Designing a nanobody against an EthD domain-containing protein

How does a binder grip a surface that is part oil and part charge? The site on this EthD domain-containing protein is mostly helical, with hydrophobic side chains lying among acids, bases and stretches of loop. A nanobody has to cover the nonpolar parts while giving each polar group it buries a substitute for the water it displaces.

The target sequence is: MIKVMALMKRKDGMSFEDFRKWILEDHVAFARNLPGLRKYTSNVLRAENADAPFDGVSEMYFDDEAAMAAAFGTEVGKAAGGDAAAHCSNRFRMVCDEKQQF

The starting nanobody is: QVQLQESGGGLVQAGDSLRLSCAASGRTSSISLMGWFRQAPGKEREFVAASGSTTSYVDSVKGRFTISRNNAKNTVYLQMNSLKPEDTAVYYCVAVPLDDDVDPDDRDANVYWGQGTQVTVSS

The two are predicted to dock like this:
């Protein structure tokens, strides 16, 4: 199983509160429907920080990189990507090995 | 299941207005988000506007397009003012219900799309 961390910075002119609602609720409507997505957690800063390079992180779990690529290649995957592109000025995807420490 | 019926597309001149409508029928009680995407010839389908917990727009339509929703009729509207030739596309309605009991491998079938309506803006 692999972990994808999608780091996102809100688009210029978007309020932090609107970004918070978007990443926790509206984006979830698309992203939760990715085929093969095993676990999905949304994270947003507890408070606005203008100096932070990102405002939030989506955590997504897939069986392997092939399953991840297939999911993002679907019409739902393209819609989720388009939704993120419309709301973010910066995005960075990290494909990770995860080790739970306890 | 959800069916989406779009209407209101057509041929107009630059500067004109159009109002698109999309009515959802079937299992509509769980729809959490409705919105619009568009696809111009030779381009990928792009996000236009959505009405969920917030209302959002792609930058190129802000101030010109307004999304609105009548939840009693399960209908979403897109009021498109000051239309430009660059707005020429097939406009697709999307509806996303909240449904937790979907097979993870078939989850993309839980996102519903309309058949599309053509909007053509002549210069």
């Amino acid at each position: 199983m692999i972990k994808v961390m999608a780091l996102m910075k809100r688009k210029d002119g978007m309020s932090f509160e609107d970004f918070r609602k978007w990443i926790l609720e509206d984006h979830v409507a698309f992203a939760r429907n990715l085929p093969g997505l095993r676990k999905y957690t949304s994270n947003v800063l507890r408070a606005e920080n203008a100096d932070a390079p990102f405002d939030g992180v989506s955590e997504m779990y897939f069986d392997d990189e092939a399953a991840m690529a297939a999911a993002f290649g679907t019409e739902v995957g393209k819609a989720a990507g388009g939704d993120a592109a419309a709301h973010c000025s910066n995005r960075f995807r990290m494909v990770c090995d995860e080790k739970q420490q306890f | 299941q959800v069916q989406l019926q779009e209407s209101g597309g057509g041929l107009v001149q630059a500067g004109d207005s159009l109002r698109l409508s999309c009515a959802a029928s079937g299992r509509t009680s769980s729809i959490s988000l409705m919105g619009w995407f568009r696809q111009a010839p030779g381009k990928e389908r792009e996000f236009v506007a959505a009405s969920g917990s917030t209302t959002s727009y792609v930058d190129s339509v802000k101030g010109r397009f307004t999304i609105s929703r009548n939840n009693a009729k399960n209908t979403v509207y897109l009021q498109m003012n000051s239309l430009k030739p660059e707005d020429t596309a097939v406009y697709y309605c999307v509806a996303v219900p909240l449904d937790d009991d979907v097979d993870p491998d078939d989850r993309d079938a839980n996102v519903y799309w309309g058949q599309g309506t053509q909007v053509t803006v002549s210069s």

All structures and binding outcomes here are predictions from a model, and none is an experimental measurement. Residues are numbered sequentially along each chain, with no antibody numbering scheme. Every mutation is in the nanobody, and each mutant is made from the running best and compared with it, beginning with the starting design.

What does R107K, in CDR3, do to predicted binding? The mutant comes out far behind. The original arginine rests against the target's N33 and L34 and hydrogen bonds to the backbone of its L34 and L37. With lysine, the model finds no reliable placement for the nanobody. Lysine keeps the positive charge, so the likely loss is arginine's flat guanidinium group, which can donate hydrogen bonds in several directions at once.

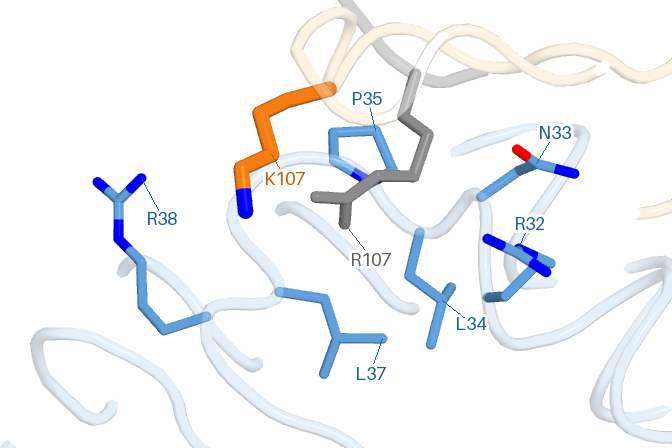
R107K is shown near the target's N33, L34 and L37, with the old side chain gray, the new one orange and target residues blue. Throughout, dashed lines are the polar contacts of just the one model drawn; the text goes by what most predictions agree on, which may be fewer bonds.

How does T54Q fare in CDR2? It comes out behind in the prediction. Threonine touches the target's K21 and hydrogen bonds to its D26, through the backbone as well as the side chain. Glutamine keeps the K21 contact but loses the bonds to D26, and a new contact between the nanobody's A109 and the target's P35 does not make up for it. The longer side chain may be poorly placed for so close a partner.

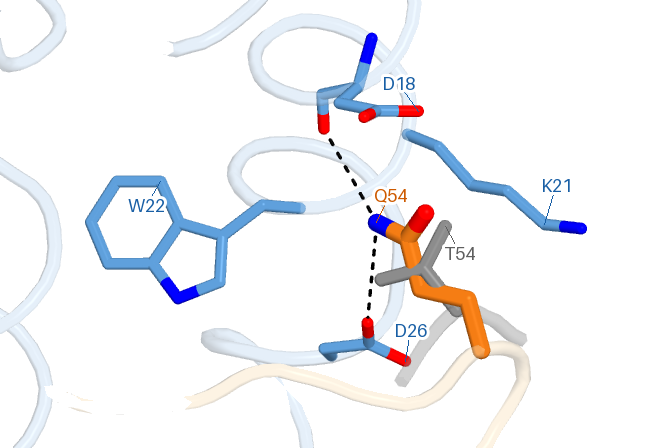
T54Q is shown with the target's D18, K21, W22 and D26.

What happens with R107W? The prediction puts this mutant far behind, and the complex has no dependable arrangement. Tryptophan offers a broad face and a ring NH, but it is rigid and uncharged. It probably cannot reproduce arginine's bonds to the backbone of the target's L34 and L37.

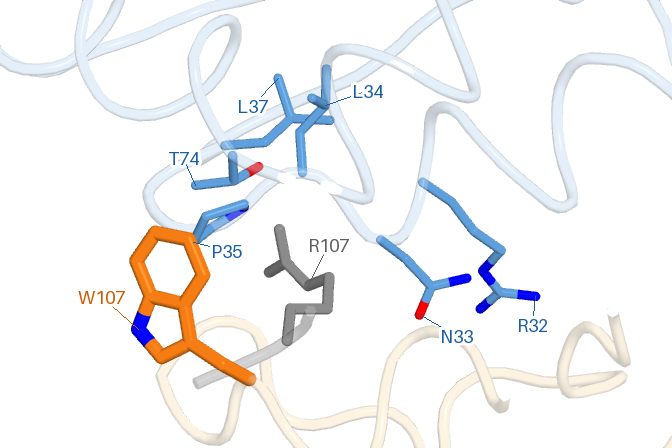
R107W, laid onto the earlier design's pose, is shown near the target's N33, L34, P35 and L37.

Where does R107N land? It comes out far behind in the prediction, with no trustworthy binding geometry. Asparagine can donate hydrogen bonds, but it is much shorter than arginine. Its amide may fall short of the target backbone that arginine reaches.

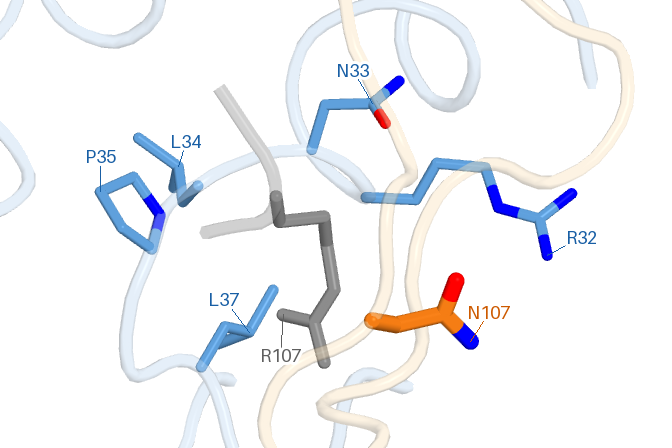
R107N, laid onto the earlier design's pose, is shown near the target's N33, L34 and L37.

What is the effect of L33D in CDR1? This mutant falls far behind in the prediction. Leucine lies against the target's D26, A29 and F30, and with aspartate the model cannot settle on a complex. A carboxylate here would be costly to bury against alanine and phenylalanine, and the target's D26 would probably repel it.

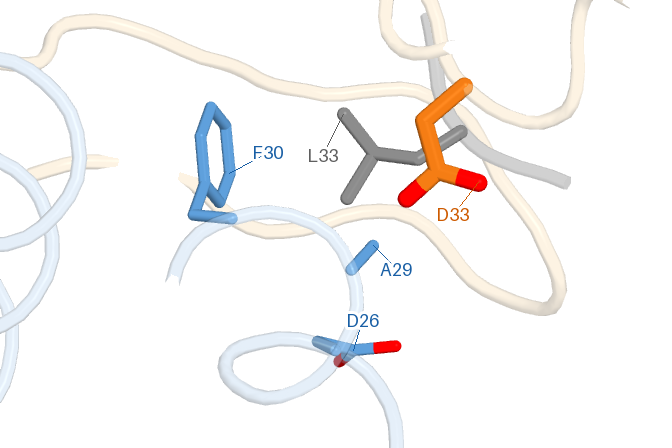
L33D is shown with the target's D26, A29 and F30.

How does the CDR3 mutation D100F compare? It comes out far behind in the prediction. Aspartate forms a salt bridge with the target's R32, whereas the phenylalanine mutant has no convincing docked position. Losing the charge pair may matter, as may fitting a large nonpolar ring into a polar stretch of loop. Without a reliable structure, these explanations cannot be separated.

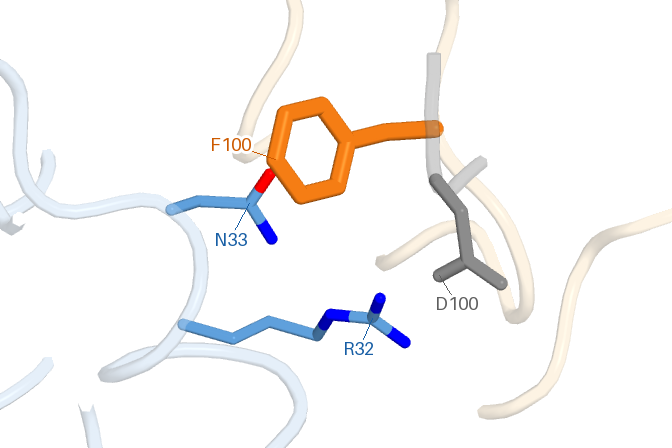
D100F, laid onto the earlier design's pose, is shown with the target's R32 and N33.

What about R107L? The model places it far behind and leaves the nanobody's position uncertain. Leucine could mimic the hydrocarbon stem of arginine, but its side chain cannot hydrogen bond to the backbone of the target's L34 or L37. Nonpolar contact alone seems insufficient here.

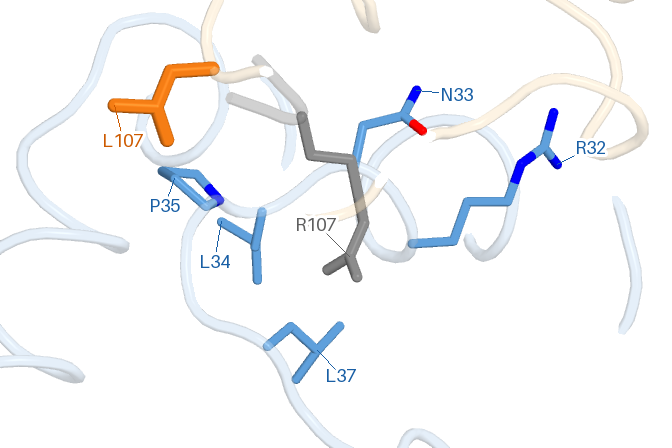
R107L is shown near the target's N33, L34, P35 and L37.

How does D100Y do? It ends up far behind in the prediction, again without a dependable complex. Tyrosine adds a hydroxyl to the aromatic ring, but it is still bulky and neutral where aspartate pairs with the target's R32. The two mutants suggest that aromatic residues suit this position poorly, at least in the starting loop.

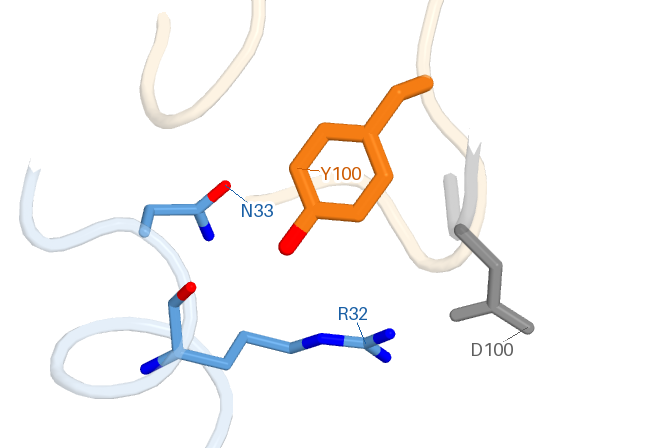
D100Y, laid onto the earlier design's pose, is shown with the target's R32 and N33.

What follows from D105L, further along CDR3? The mutant comes out far behind in the prediction. Aspartate makes a salt bridge with the target's R38, and with leucine no reliable binding mode emerges. The mutation both removes a charge and adds a branched hydrophobic group, so this result alone cannot say which matters.

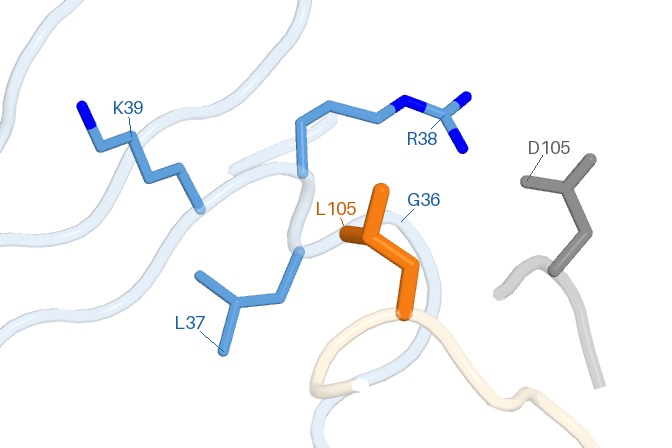
D105L, laid onto the earlier design's pose, is shown near the target's G36, L37, R38 and K39.

What does S32H do in CDR1? It comes out far ahead in the prediction. Serine only grazes the target's A29, while histidine hydrogen bonds to the target's D26 and to the backbone of its E25. The imidazole ring appears to have the reach and the polar atoms to engage an acidic patch that serine leaves unused. S32H is carried forward in the new running best.

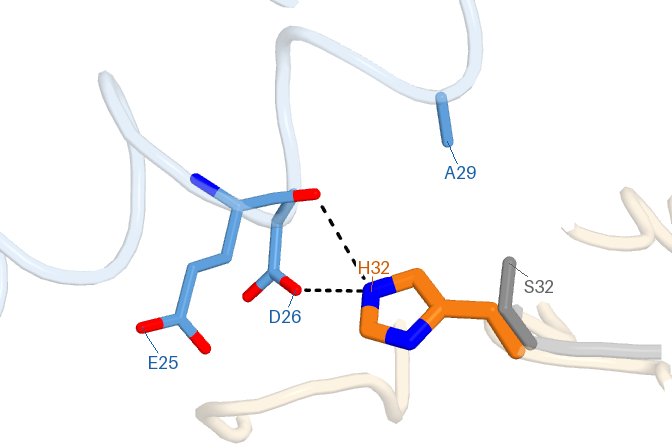
S32H is shown with the target's E25, D26 and A29.

How does L33V fare on this background? The prediction puts it behind. Valine still touches the target's D26 and F30 but loses A29, and the neighbouring H32 gives up its bond to the target's E25 backbone. New contacts form between the nanobody's H32, F47 and T54 and the target's E25, G82 and D18, respectively, without making up the difference. Valine is hydrophobic, but probably too short to fill the space as leucine does.

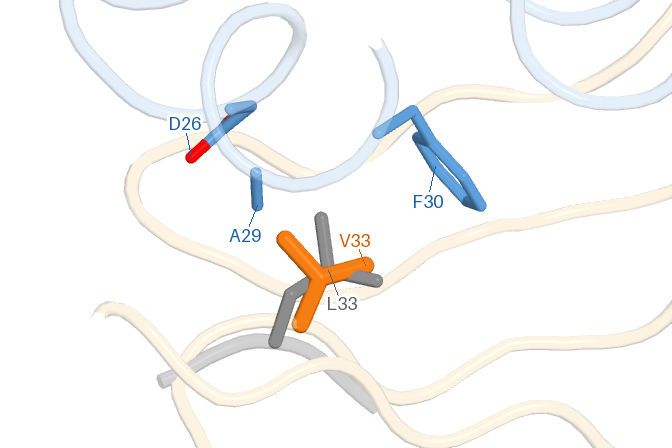
L33V is shown with the target's D26, A29 and F30.

Where does D105S leave the design? It comes out about level in the prediction and is not kept. Serine has no lasting contact with the target, so the salt bridge to R38 is gone. Elsewhere, the nanobody's S53 and T54 gain hydrogen bonds to the target's D26, while H32 loses its bond to the E25 backbone and L33 and F47 lose some contact. The salt bridge thus seems dispensable here. Leucine's bulk or hydrophobicity may have been the trouble in D105L, although that mutant also lacked H32.

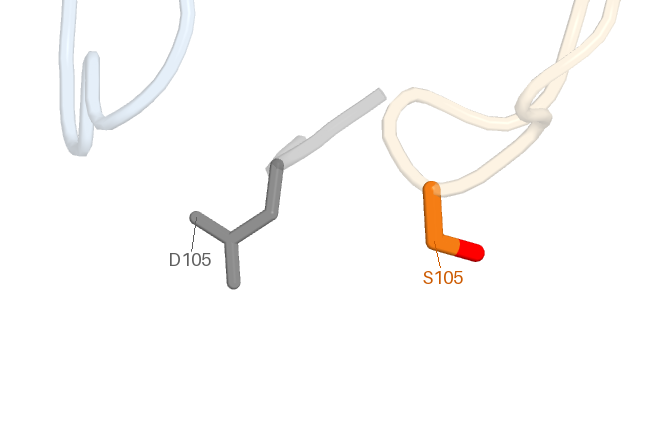
D105S is shown with the old binder laid onto the new pose, and no target residue is close enough to be drawn.

What is the result of P104I in CDR3? The mutant comes out ahead in the prediction. Proline makes a backbone-to-backbone hydrogen bond with the target's G36. Isoleucine keeps that bond and also settles against the target's G36, L37 and R38, so added nonpolar contact is a plausible source of the gain. The nanobody's D100 and D105 lose their salt bridges to the target's R32 and R38, which suggests that neither pairing is essential in this design. P104I joins S32H in the running best.

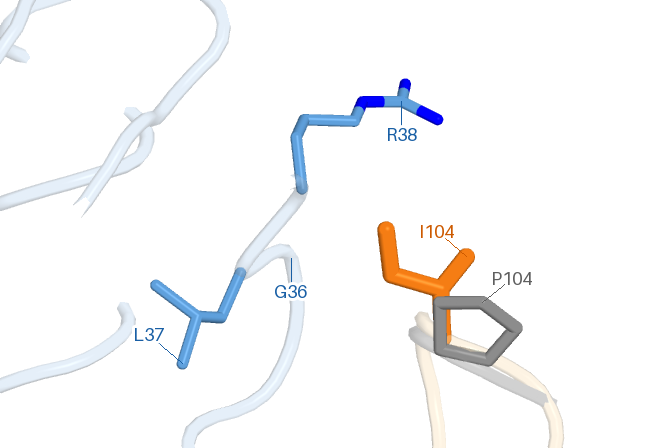
P104I is shown with the target's G36, L37 and R38.

How does L33V do with I104 in place? This time it comes out far behind in the prediction. Once more valine keeps the target's D26 and F30 but loses A29, and H32 loses its bond to the target's E25 backbone. The nanobody's T54, V96 and L98 pick up contacts with the target's D18, F30 and A29, respectively, to little avail. The repeat supports a need for leucine's reach, though the contacts do not explain why the penalty is larger now.

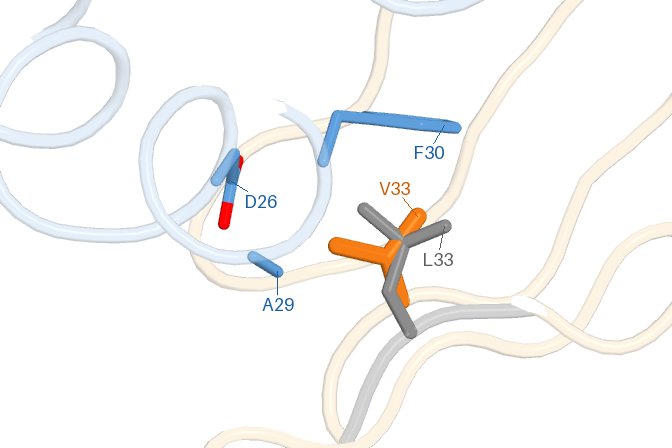
L33V is shown on the newer background with the target's D26, A29 and F30.

What does R107H bring? It comes out behind in the prediction. In the running best, arginine touches the target's N33 and hydrogen bonds to its L37 backbone, whereas histidine merely brushes L34. Contacts also shift elsewhere, with the nanobody's H32, L33 and D59 losing interactions and T54, V96 and L98 gaining some. Histidine probably lacks arginine's reach. The setback is milder than with the other replacements at 107, but those were made before S32H and P104I, so histidine is not necessarily the better substitute.

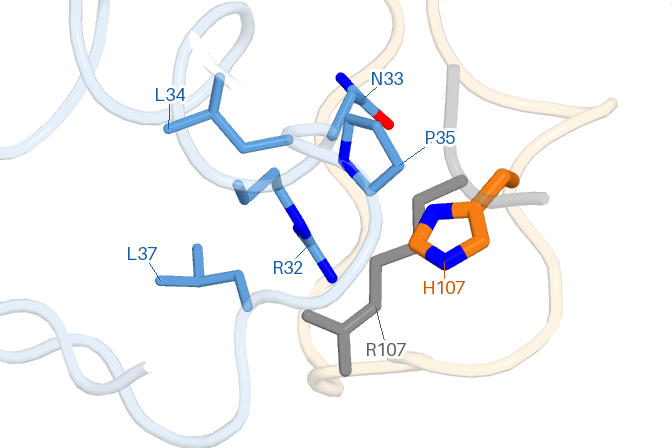
R107H is shown near the target's N33, L34 and L37.

How does D99E compare in CDR3? The prediction shows essentially no change, and the mutation is not kept. Both aspartate and glutamate make only glancing contact with the target's R32. The charge is preserved, and the extra methylene finds no new partner.

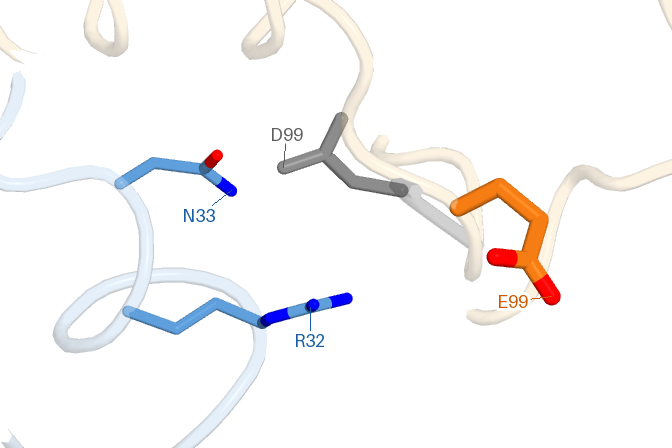
D99E is shown with the target's R32 and N33.

The best design overall carries S32H and P104I and comes out far ahead of the starting nanobody in the prediction, with a confidently modelled interface.

Its sequence is: QVQLQESGGGLVQAGDSLRLSCAASGRTSSIHLMGWFRQAPGKEREFVAASGSTTSYVDSVKGRFTISRNNAKNTVYLQMNSLKPEDTAVYYCVAVPLDDDVDIDDRDANVYWGQGTQVTVSS

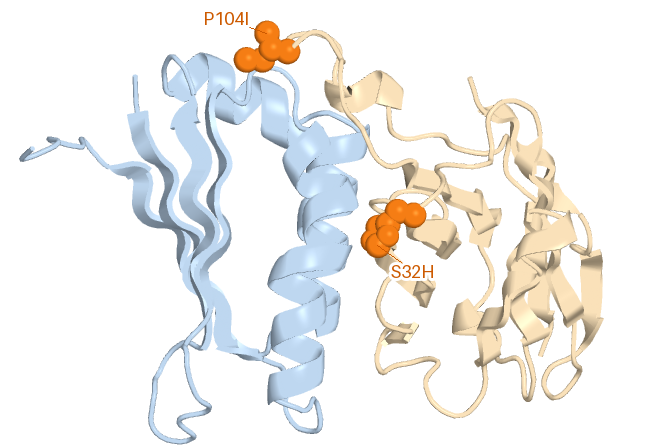
The whole final complex is shown with the target pale blue, the nanobody pale orange and the side chains that differ from the start as orange spheres.

On the helical part of this site, the predictions favor hydrogen-bonding groups facing the target's E25 and D26, with histidine at nanobody position 32 and threonine rather than glutamine at 54. Beside them, they favor leucine at 33 to cover the target's A29 and F30. Along the target's stretch from N33 to R38, they favor arginine at 107, which combines length with hydrogen bonding to the backbone, and isoleucine at 104, which adds nonpolar contact while keeping the backbone bond to G36.

Other modelled contacts support these positions but are untested by mutation. The nanobody's F37 and V94 meet the target's F30, F47 lies against the target's D83, A86 and H87, and D108, N110 and V111 gather around the target's N33. Salt bridges link the nanobody's E44, R45 and D59 to the target's K78, E75 and K11, respectively.

The predictions argue against an acid or a shorter side chain at 33, any of the tested replacements for R107, aromatic rings at 100 and leucine at 105. They tolerate serine at 105 and glutamate at 99. Overall, they favor side chains with the reach to fit closely and bond to the target's backbone, even when that costs the salt bridges to its R32 and R38.